The target is a YpoC-like domain-containing protein from Fictibacillus.

Target sequence: MNHPLFFSKDNKQEEFPFQEDLEGKSSSPEQLQHKFDQWKTERERIRQLFSERKLQEARKPMIDQLSCFIQALYWANKRRVDNLVQWQDTVASLPVKPVNTVERLEMIFNRPAHFTAWIQLNELFSEMEKKVAGYSRFPRQE

Starting minibinder: PLAGLSPRELARRRWLVEFFRRIIRLFMEGGDYDELEMVVEELDEEEMRIFAEAFDEYLRERRRRQ

The two are predicted to dock like this:
Amino acid sequence: MNHPLFFSKDNKQEEFPFQEDLEGKSSSPEQLQHKFDQWKTERERIRQLFSERKLQEARKPMIDQLSCFIQALYWANKRRVDNLVQWQDTVASLPVKPVNTVERLEMIFNRPAHFTAWIQLNELFSEMEKKVAGYSRFPRQE
Amino acid sequence: PLAGLSPRELARRRWLVEFFRRIIRLFMEGGDYDELEMVVEELDEEEMRIFAEAFDEYLRERRRRQ
């Protein structure tokens, strides 16, 4: 069953957050780097919403950035986000990921409009970017 | 107590302690006390106990450096 945060019954098909993945777009180094750059552009604005205790206003941009991280995570592992039915098993199997990614994502999924979710997402983005940079320098060791 | 927790539950608790320790260290040493307040305001009862454990560990660590 797909995750309700991203596949709400109220959303139209054009608002599907993983539209790029459905269209077969993914995984170029430039497209992947763009996902990391989106967070860097948005993270301070979202932090300000939390500092002003505007939690309801922070919810949508947090979910948007969470989808952005999921895309980066899958794209870095040469996968498209075509569903999140058994995402815990899929993510657990990914070779390029932050430590404890499943547990950390579950905490964000449960309470995306919380400041600790923002902190956790910021750490996940930073760690993922570093792993991608390290992987790109040493793509294979046989 | 920790007795009866599954291996998965213990692993979750461990990374949460480490997460709170990092947050506490960052904000305490940066003087960012409003950010710590924002964190504490959203914690449930279990999370508050874990946060307090992490805070005690931070205070003990800080004393050793002095």
């Amino acid at each position: 069953m797909n995750h309700p945060l991203f596949f709400s019954k109220d959303n139209k098909q054009e608002e599907f957050p993983f539209q790029e993945d459905l269209e077969g777009k993914s995984s170029s180094p430039e497209q992947l780097q763009h996902k990391f750059d989106q967070w860097k552009t948005e993270r301070e604005r979202i932090r300000q919403l939390f500092s002003e205790r505007k939690l309801q206003e922070a919810r949508k941009p947090m979910i948007d950035q969470l989808s952005c991280f999921i895309q980066a995570l899958y794209w870095a592992n040469k996968r498209r986000v075509d569903n999140l039915v058994q995402w815990q098993d899929t993510v657990a199997s990914l070779p390029v990921k932050p430590v404890n990614t499943v547990e950390r994502l579950e905490m964000i999924f449960n309470r995306p409009a919380h400041f600790t979710a923002w902190i956790q997402l910021n750490e996940l983005f930073s760690e993922m970017e570093k792993k991608v940079a390290g992987y790109s320098r040493f793509p294979r060791q046989e | 107590p920790l007795a009866g927790l599954s291996p998965r539950e213990l692993a979750r608790r461990r990374w949460l302690v480490e997460f709170f320790r990092r947050i506490i260290r960052l904000f305490m040493e940066g003087g960012d006390y409003d950010e710590l307040e924002m964190v504490v305001e959203e914690l449930d009862e279990e999370e508050m106990r874990i946060f307090a454990e992490a805070f005690d560990e931070y205070l003990r660590e800080r004393r050793r450096r002095q």

All structures and binding effects here are computed predictions, not measurements.

The first variant makes R14Y and E35L in the binder. Arg14 has no steady target contact, while Glu35 forms a salt bridge with target Arg47 and rests against Phe115. Predicted summary for the pair: an improvement. Tyr14 also lacks steady contact, and Leu35 keeps Phe115 without the salt bridge. A nonpolar side chain may suit that aromatic ring better, though neither change is tested alone. This variant becomes the reference.

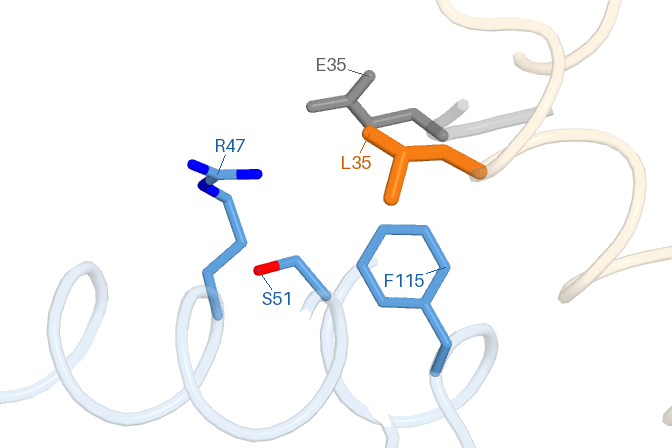
E35L beside target Arg47, Ser51 and Phe115, with the old side chain gray, the new one orange and target residues blue. The close-ups each come from a single predicted structure, whose polar contacts are dashed; the text counts only contacts that most of the models share.

Next come A11E, D34S and E42Q. Binder Ala11 and Asp34 only graze the target, while Glu42 lies against target His114 and Phe115 and hydrogen-bonds to Thr116 and the Phe115 and Thr116 backbone. Of the two designs, the better predicted binder is the reference, by far. Glu11 and Ser34 make no steady contact, and Gln42 retains only His114 and the Phe115 backbone bond. An amide probably cannot replace a carboxylate that accepts several hydrogen bonds.

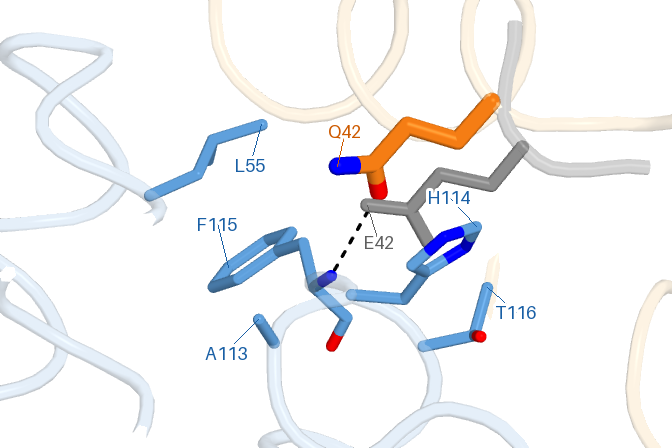
E42Q with target His114, Phe115 and Thr116.

R8Y and V39S replace an arginine that skims the target around Glu103 and a valine seated on target Phe115 and Thr116. Swapped into the reference, they greatly impair predicted binding. Tyr8 meets Glu103, but Ser39 makes only glancing contacts, and binder Glu42 loses part of its hold. The likely cost is a small polar group where nonpolar packing used to be.

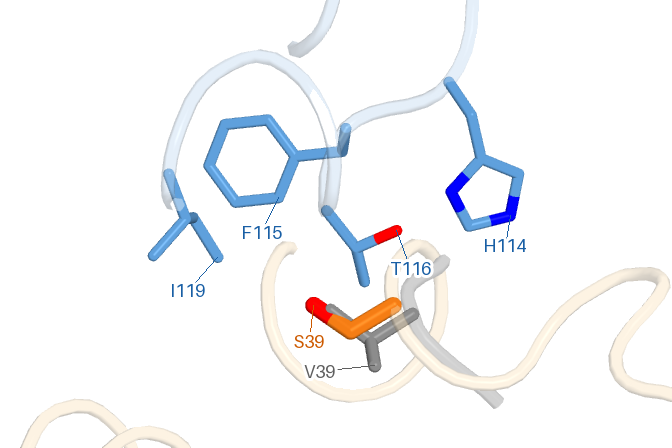
V39S with target His114, Phe115, Thr116 and Ile119.

I23L and D34V alter an isoleucine against target Ile119 and an aspartate that brushes target Arg53. Should they be adopted, the target is expected to be held more weakly. Leu23 still meets Ile119 and Val34 has no steady partner, while binder Phe19 loses target Gln120 and Glu123. Leucine's different branching may displace that neighboring ring.

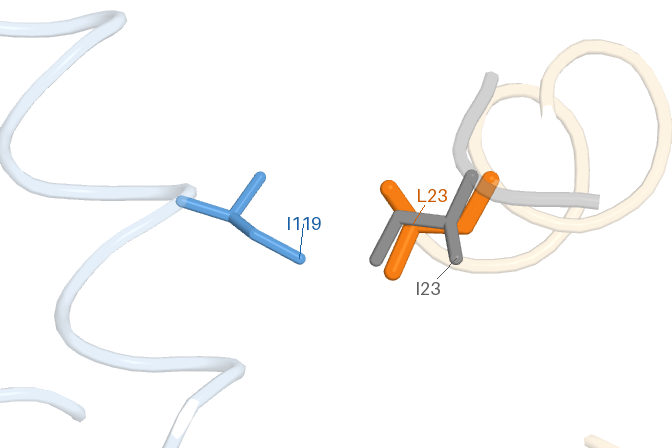
I23L with target Ile119.

F19L is paired with L35R. Binder Phe19 sits among target Met107, Thr116, Ile119, Gln120 and Glu123, and binder Leu35 touches target Phe115. Predicted summary: a large setback. Leu19 scarcely reaches the ring's former partners, and Arg35 keeps Phe115 but lies near target Arg47. Lost packing and charge repulsion could both contribute.

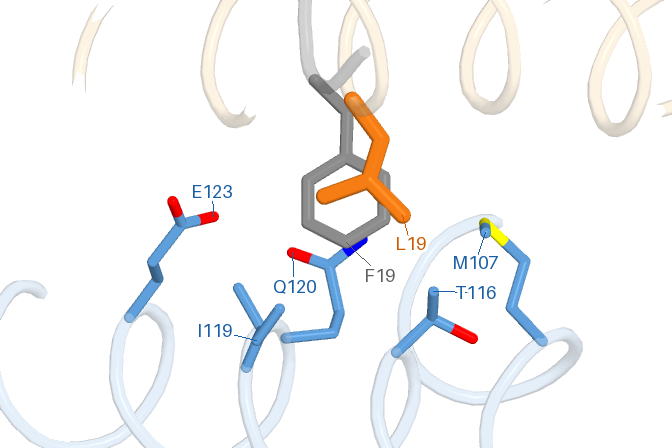
F19L with target Met107, Thr116, Ile119, Gln120 and Glu123.

F19Y and R22M change the same ring and an arginine salt-bridged to target Glu123. Between reference and variant, the prediction strongly favors the reference. Tyr19 keeps Met107, Ile119 and Gln120 on the target and hydrogen-bonds to the Thr116 backbone, while Met22 touches Glu123 without pairing charges. The new bond may not repay burying a hydroxyl and losing the salt bridge.

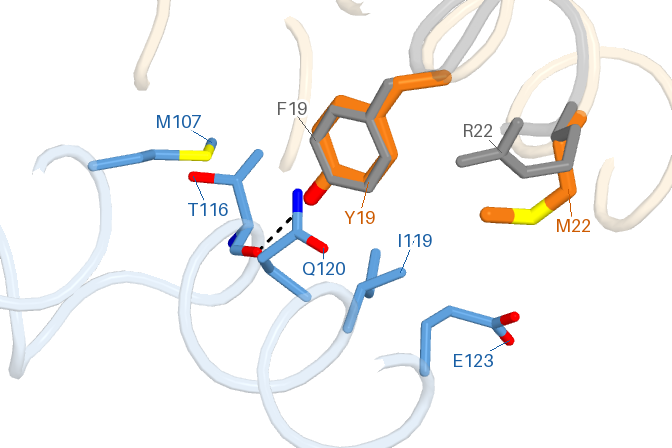
F19Y and R22M with target Thr116, Ile119 and Glu123.

Another variant combines R12M, F27A and D34Q. Binder Arg12 leans on target Glu103, Phe27 covers target Phe115 and Ile119, and Asp34 grazes target Arg53. Placed in the reference, these changes impair computed binding. Met12 keeps Glu103, Gln34 brushes target Arg47 and Ser51, and Ala27 has no steady contact. Uncovering the nonpolar patch is a plausible cause.

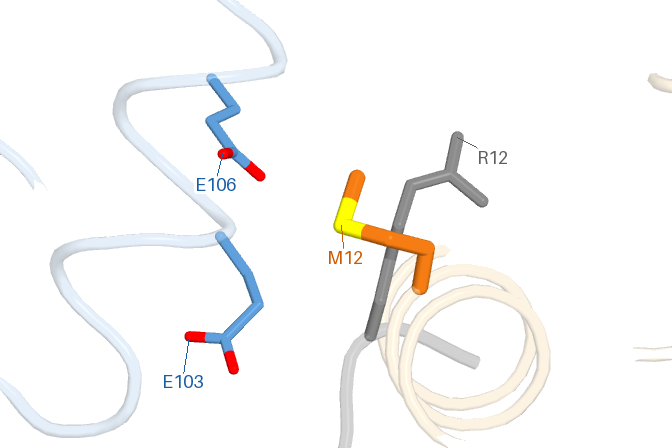
R12M with target Glu103 and Glu106.

R12D and F19Y replace the arginine on target Glu103 and the ring beside target Thr116 and Ile119. With them, the modelled hold on the target is much weaker. Asp12 hardly reaches Glu103, and Tyr19 again bonds to the Thr116 backbone. Both Tyr19 variants fare badly, suggesting that the hydroxyl is unwelcome, although an acid near Glu103 may also hurt.

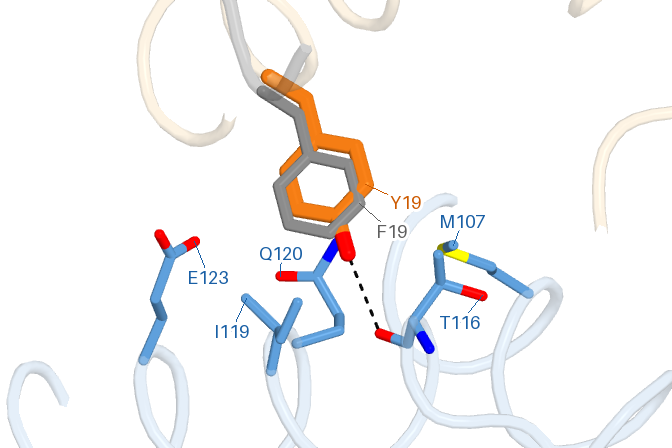
F19Y with target Met107, Thr116, Ile119 and Gln120.

F19N and I23M change two binder residues that share target Ile119. Predicted summary for these changes: a large setback. Asn19 keeps only target Ile119 and Gln120, while Met23 reaches Phe115 as well as Ile119. Binder Phe27 and Met38 lose contacts, and gains elsewhere apparently cannot offset this and the missing ring.

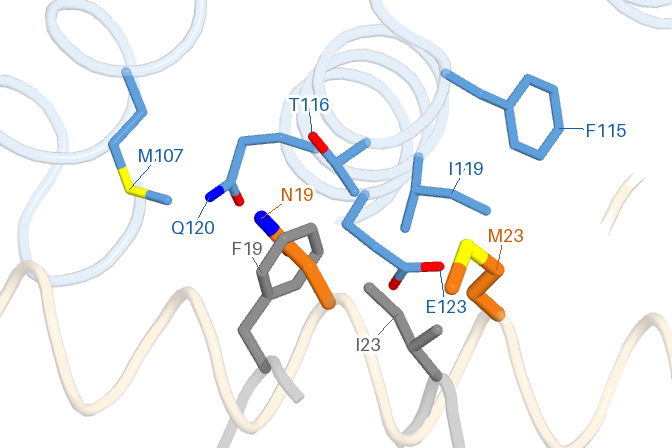
F19N and I23M with target Phe115, Ile119 and Gln120.

F27L and E47D shrink the ring on target Phe115 and Ile119 and the binder glutamate paired with target Arg111. Of reference and variant, neither is clearly the better predicted binder. Leu27 retains Phe115, and Asp47 loses the salt bridge. That bridge seems dispensable, and leucine may supply enough nonpolar surface at position 27.

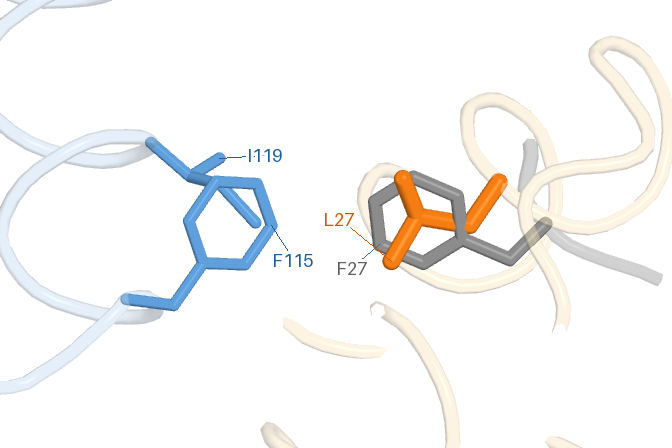
F27L with target Phe115 and Ile119.

R12F, W15V and I23T all lie in the binder's first helix. Arg12 contacts target Glu103, Trp15 spans target Asn100, Arg104, Met107 and Gln120, and Ile23 meets target Ile119. Swapped into the reference, the changes boost predicted binding. Phe12 takes over Met107, Val15 fits against Asn100, Glu103 and Arg104, and Thr23 only grazes Ile119. Moving the aromatic bulk one helical turn may improve the fit, but no single change can be credited. All three carry forward into the new reference.

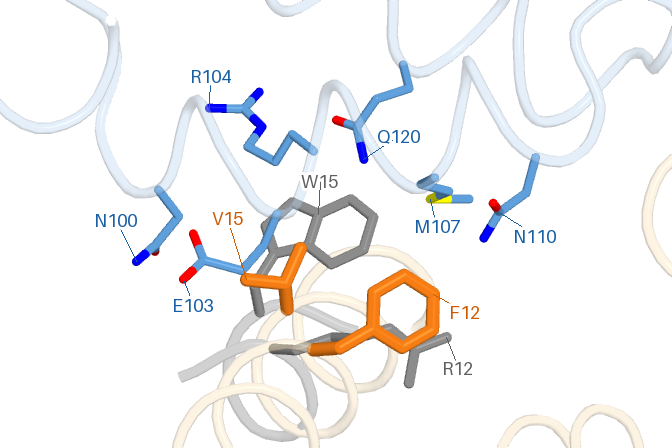
W15V and R12F with target Asn100, Glu103, Arg104 and Met107.

A11K, T23A and M38I follow. Binder Ala11 now rests on target Glu103, Thr23 skims target Ile119, and Met38 lies against target Phe50, Ser51 and Phe115. Should these be adopted, the target is predicted to be held about as tightly. Lys11 gains a salt bridge to Glu103 and a hydrogen bond to target Asn100, Ala23 loses contact, and Ile38 trades Phe50 for target Arg53. The polar gains may be offset by lost packing or the cost of shedding water.

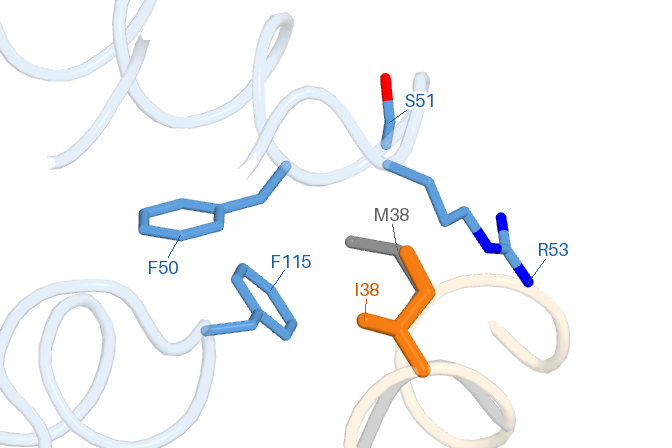
M38I with target Phe50, Ser51, Arg53 and Phe115.

The next variant carries R8Q, F19G and E47D. Binder Arg8 has no steady partner, Phe19 contacts target Met107, Thr116, Ile119 and Gln120, and binder Glu47 pairs with target Arg111. Computed summary: a large setback. Gln8 brushes target Glu103, Gly19 and Asp47 make no steady contact, and the binder shifts position. Since E47D was tolerated earlier, suspicion falls on glycine, which removes the ring and tends to destabilize helices.

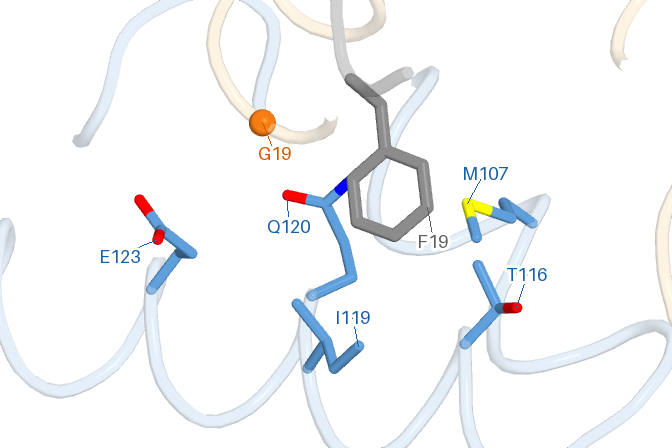
F19G with target Met107, Thr116, Ile119 and Gln120.

R8K, E18S and M38I alter two residues without steady target contact and the methionine on target Phe50, Ser51 and Phe115. Between this variant and the reference, predicted binding is about even. Lys8 and Ser18 remain unengaged, and Ile38 again exchanges Phe50 for target Arg53. Position 38 appears to accept another nonpolar shape. The reference stays.

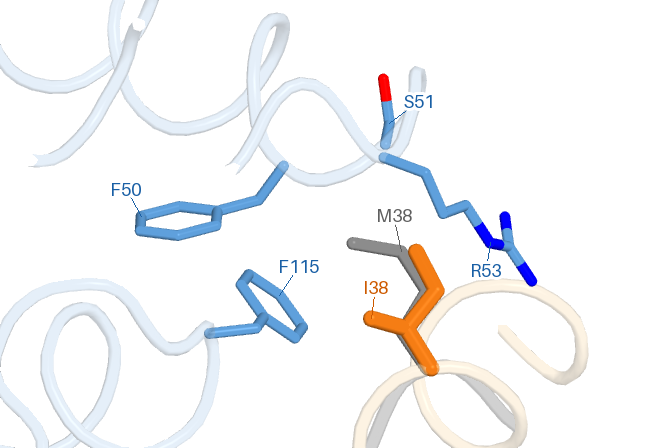
M38I beside target Phe50, Ser51, Arg53 and Phe115.

M38R and E41K replace that methionine and a binder glutamate salt-bridged to target Arg53. Introduced into the reference, they severely impair predicted binding. The variant cannot be placed reliably on the target, so its contacts are unknown. Two positive side chains near Arg53 could plausibly turn attraction into repulsion.

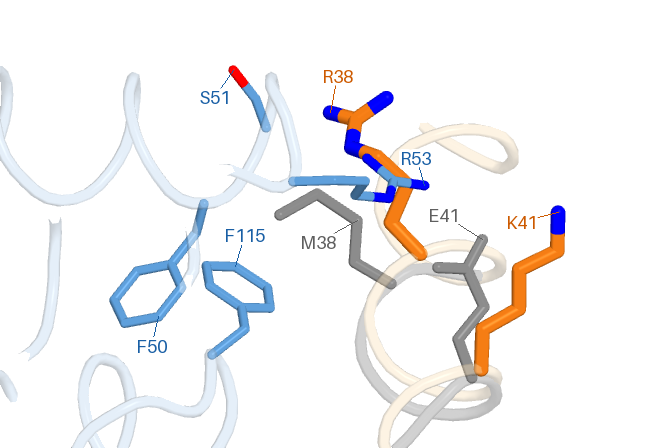
M38R and E41K overlaid on the reference pose, with target Phe50, Ser51, Arg53 and Phe115.

L35M, E42L and E47Q change the leucine on target Phe115, the glutamate hydrogen-bonded to target Phe115 and Thr116, and the glutamate paired with target Arg111. If they are adopted, the expected hold on the target is far weaker. No trustworthy arrangement of the complex emerges. Leucine's side chain cannot make the hydrogen bonds of binder Glu42, a likely cause that agrees with the E42Q variant.

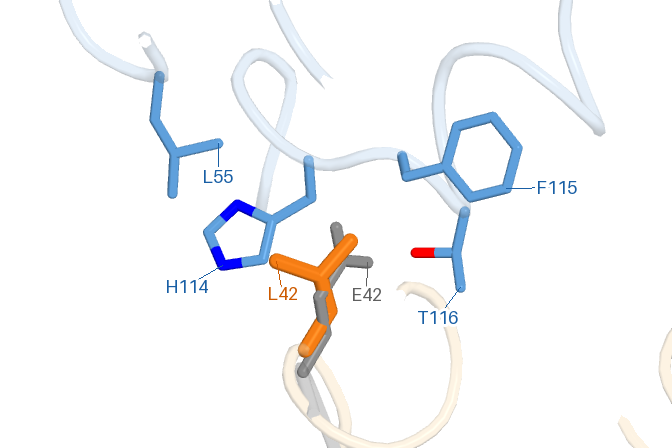
E42L overlaid on the reference pose, with target His114, Phe115 and Thr116.

The best design carries R12F, R14Y, W15V, I23T and E35L. It is predicted to bind far better than the start, with a confidently modelled interface.

Final sequence: PLAGLSPRELAFRYVLVEFFRRTIRLFMEGGDYDLLEMVVEELDEEEMRIFAEAFDEYLRERRRRQ

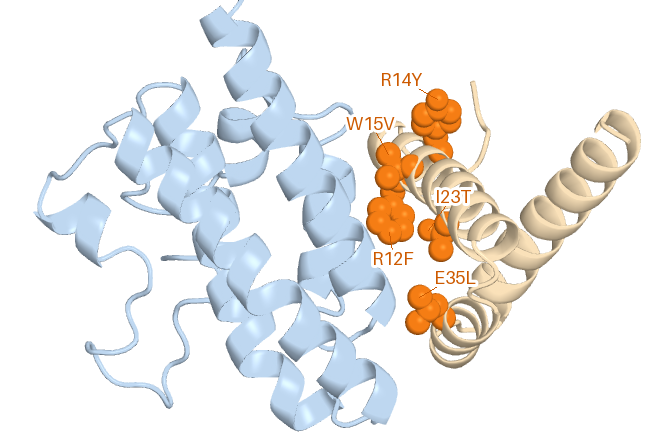
The final complex, with the target pale blue, the binder pale orange and side chains that differ from the start as orange spheres.

The predictions favor a binder that covers target Met107, Phe115 and Ile119 with nonpolar side chains, though every lesson is inferred from grouped changes. On the binder's first helix, that means phenylalanine at 19, Phe12 together with Val15, and phenylalanine or leucine at 27. On the second, it means Leu35, Val39, and methionine or isoleucine at 38. The favored designs also keep binder Glu42 hydrogen-bonded to target Phe115 and Thr116, Glu41 opposite target Arg53, and Arg22 opposite target Glu123.

Salt bridges from binder positions 11 and 47 appear to add little. The predictions argue against shrinking Phe19 or adding a hydroxyl to it, against alanine at 27 or serine at 39, against removing the carboxylate at 42, and against positive charges at 35, 38 or 41, near target Arg47 and Arg53.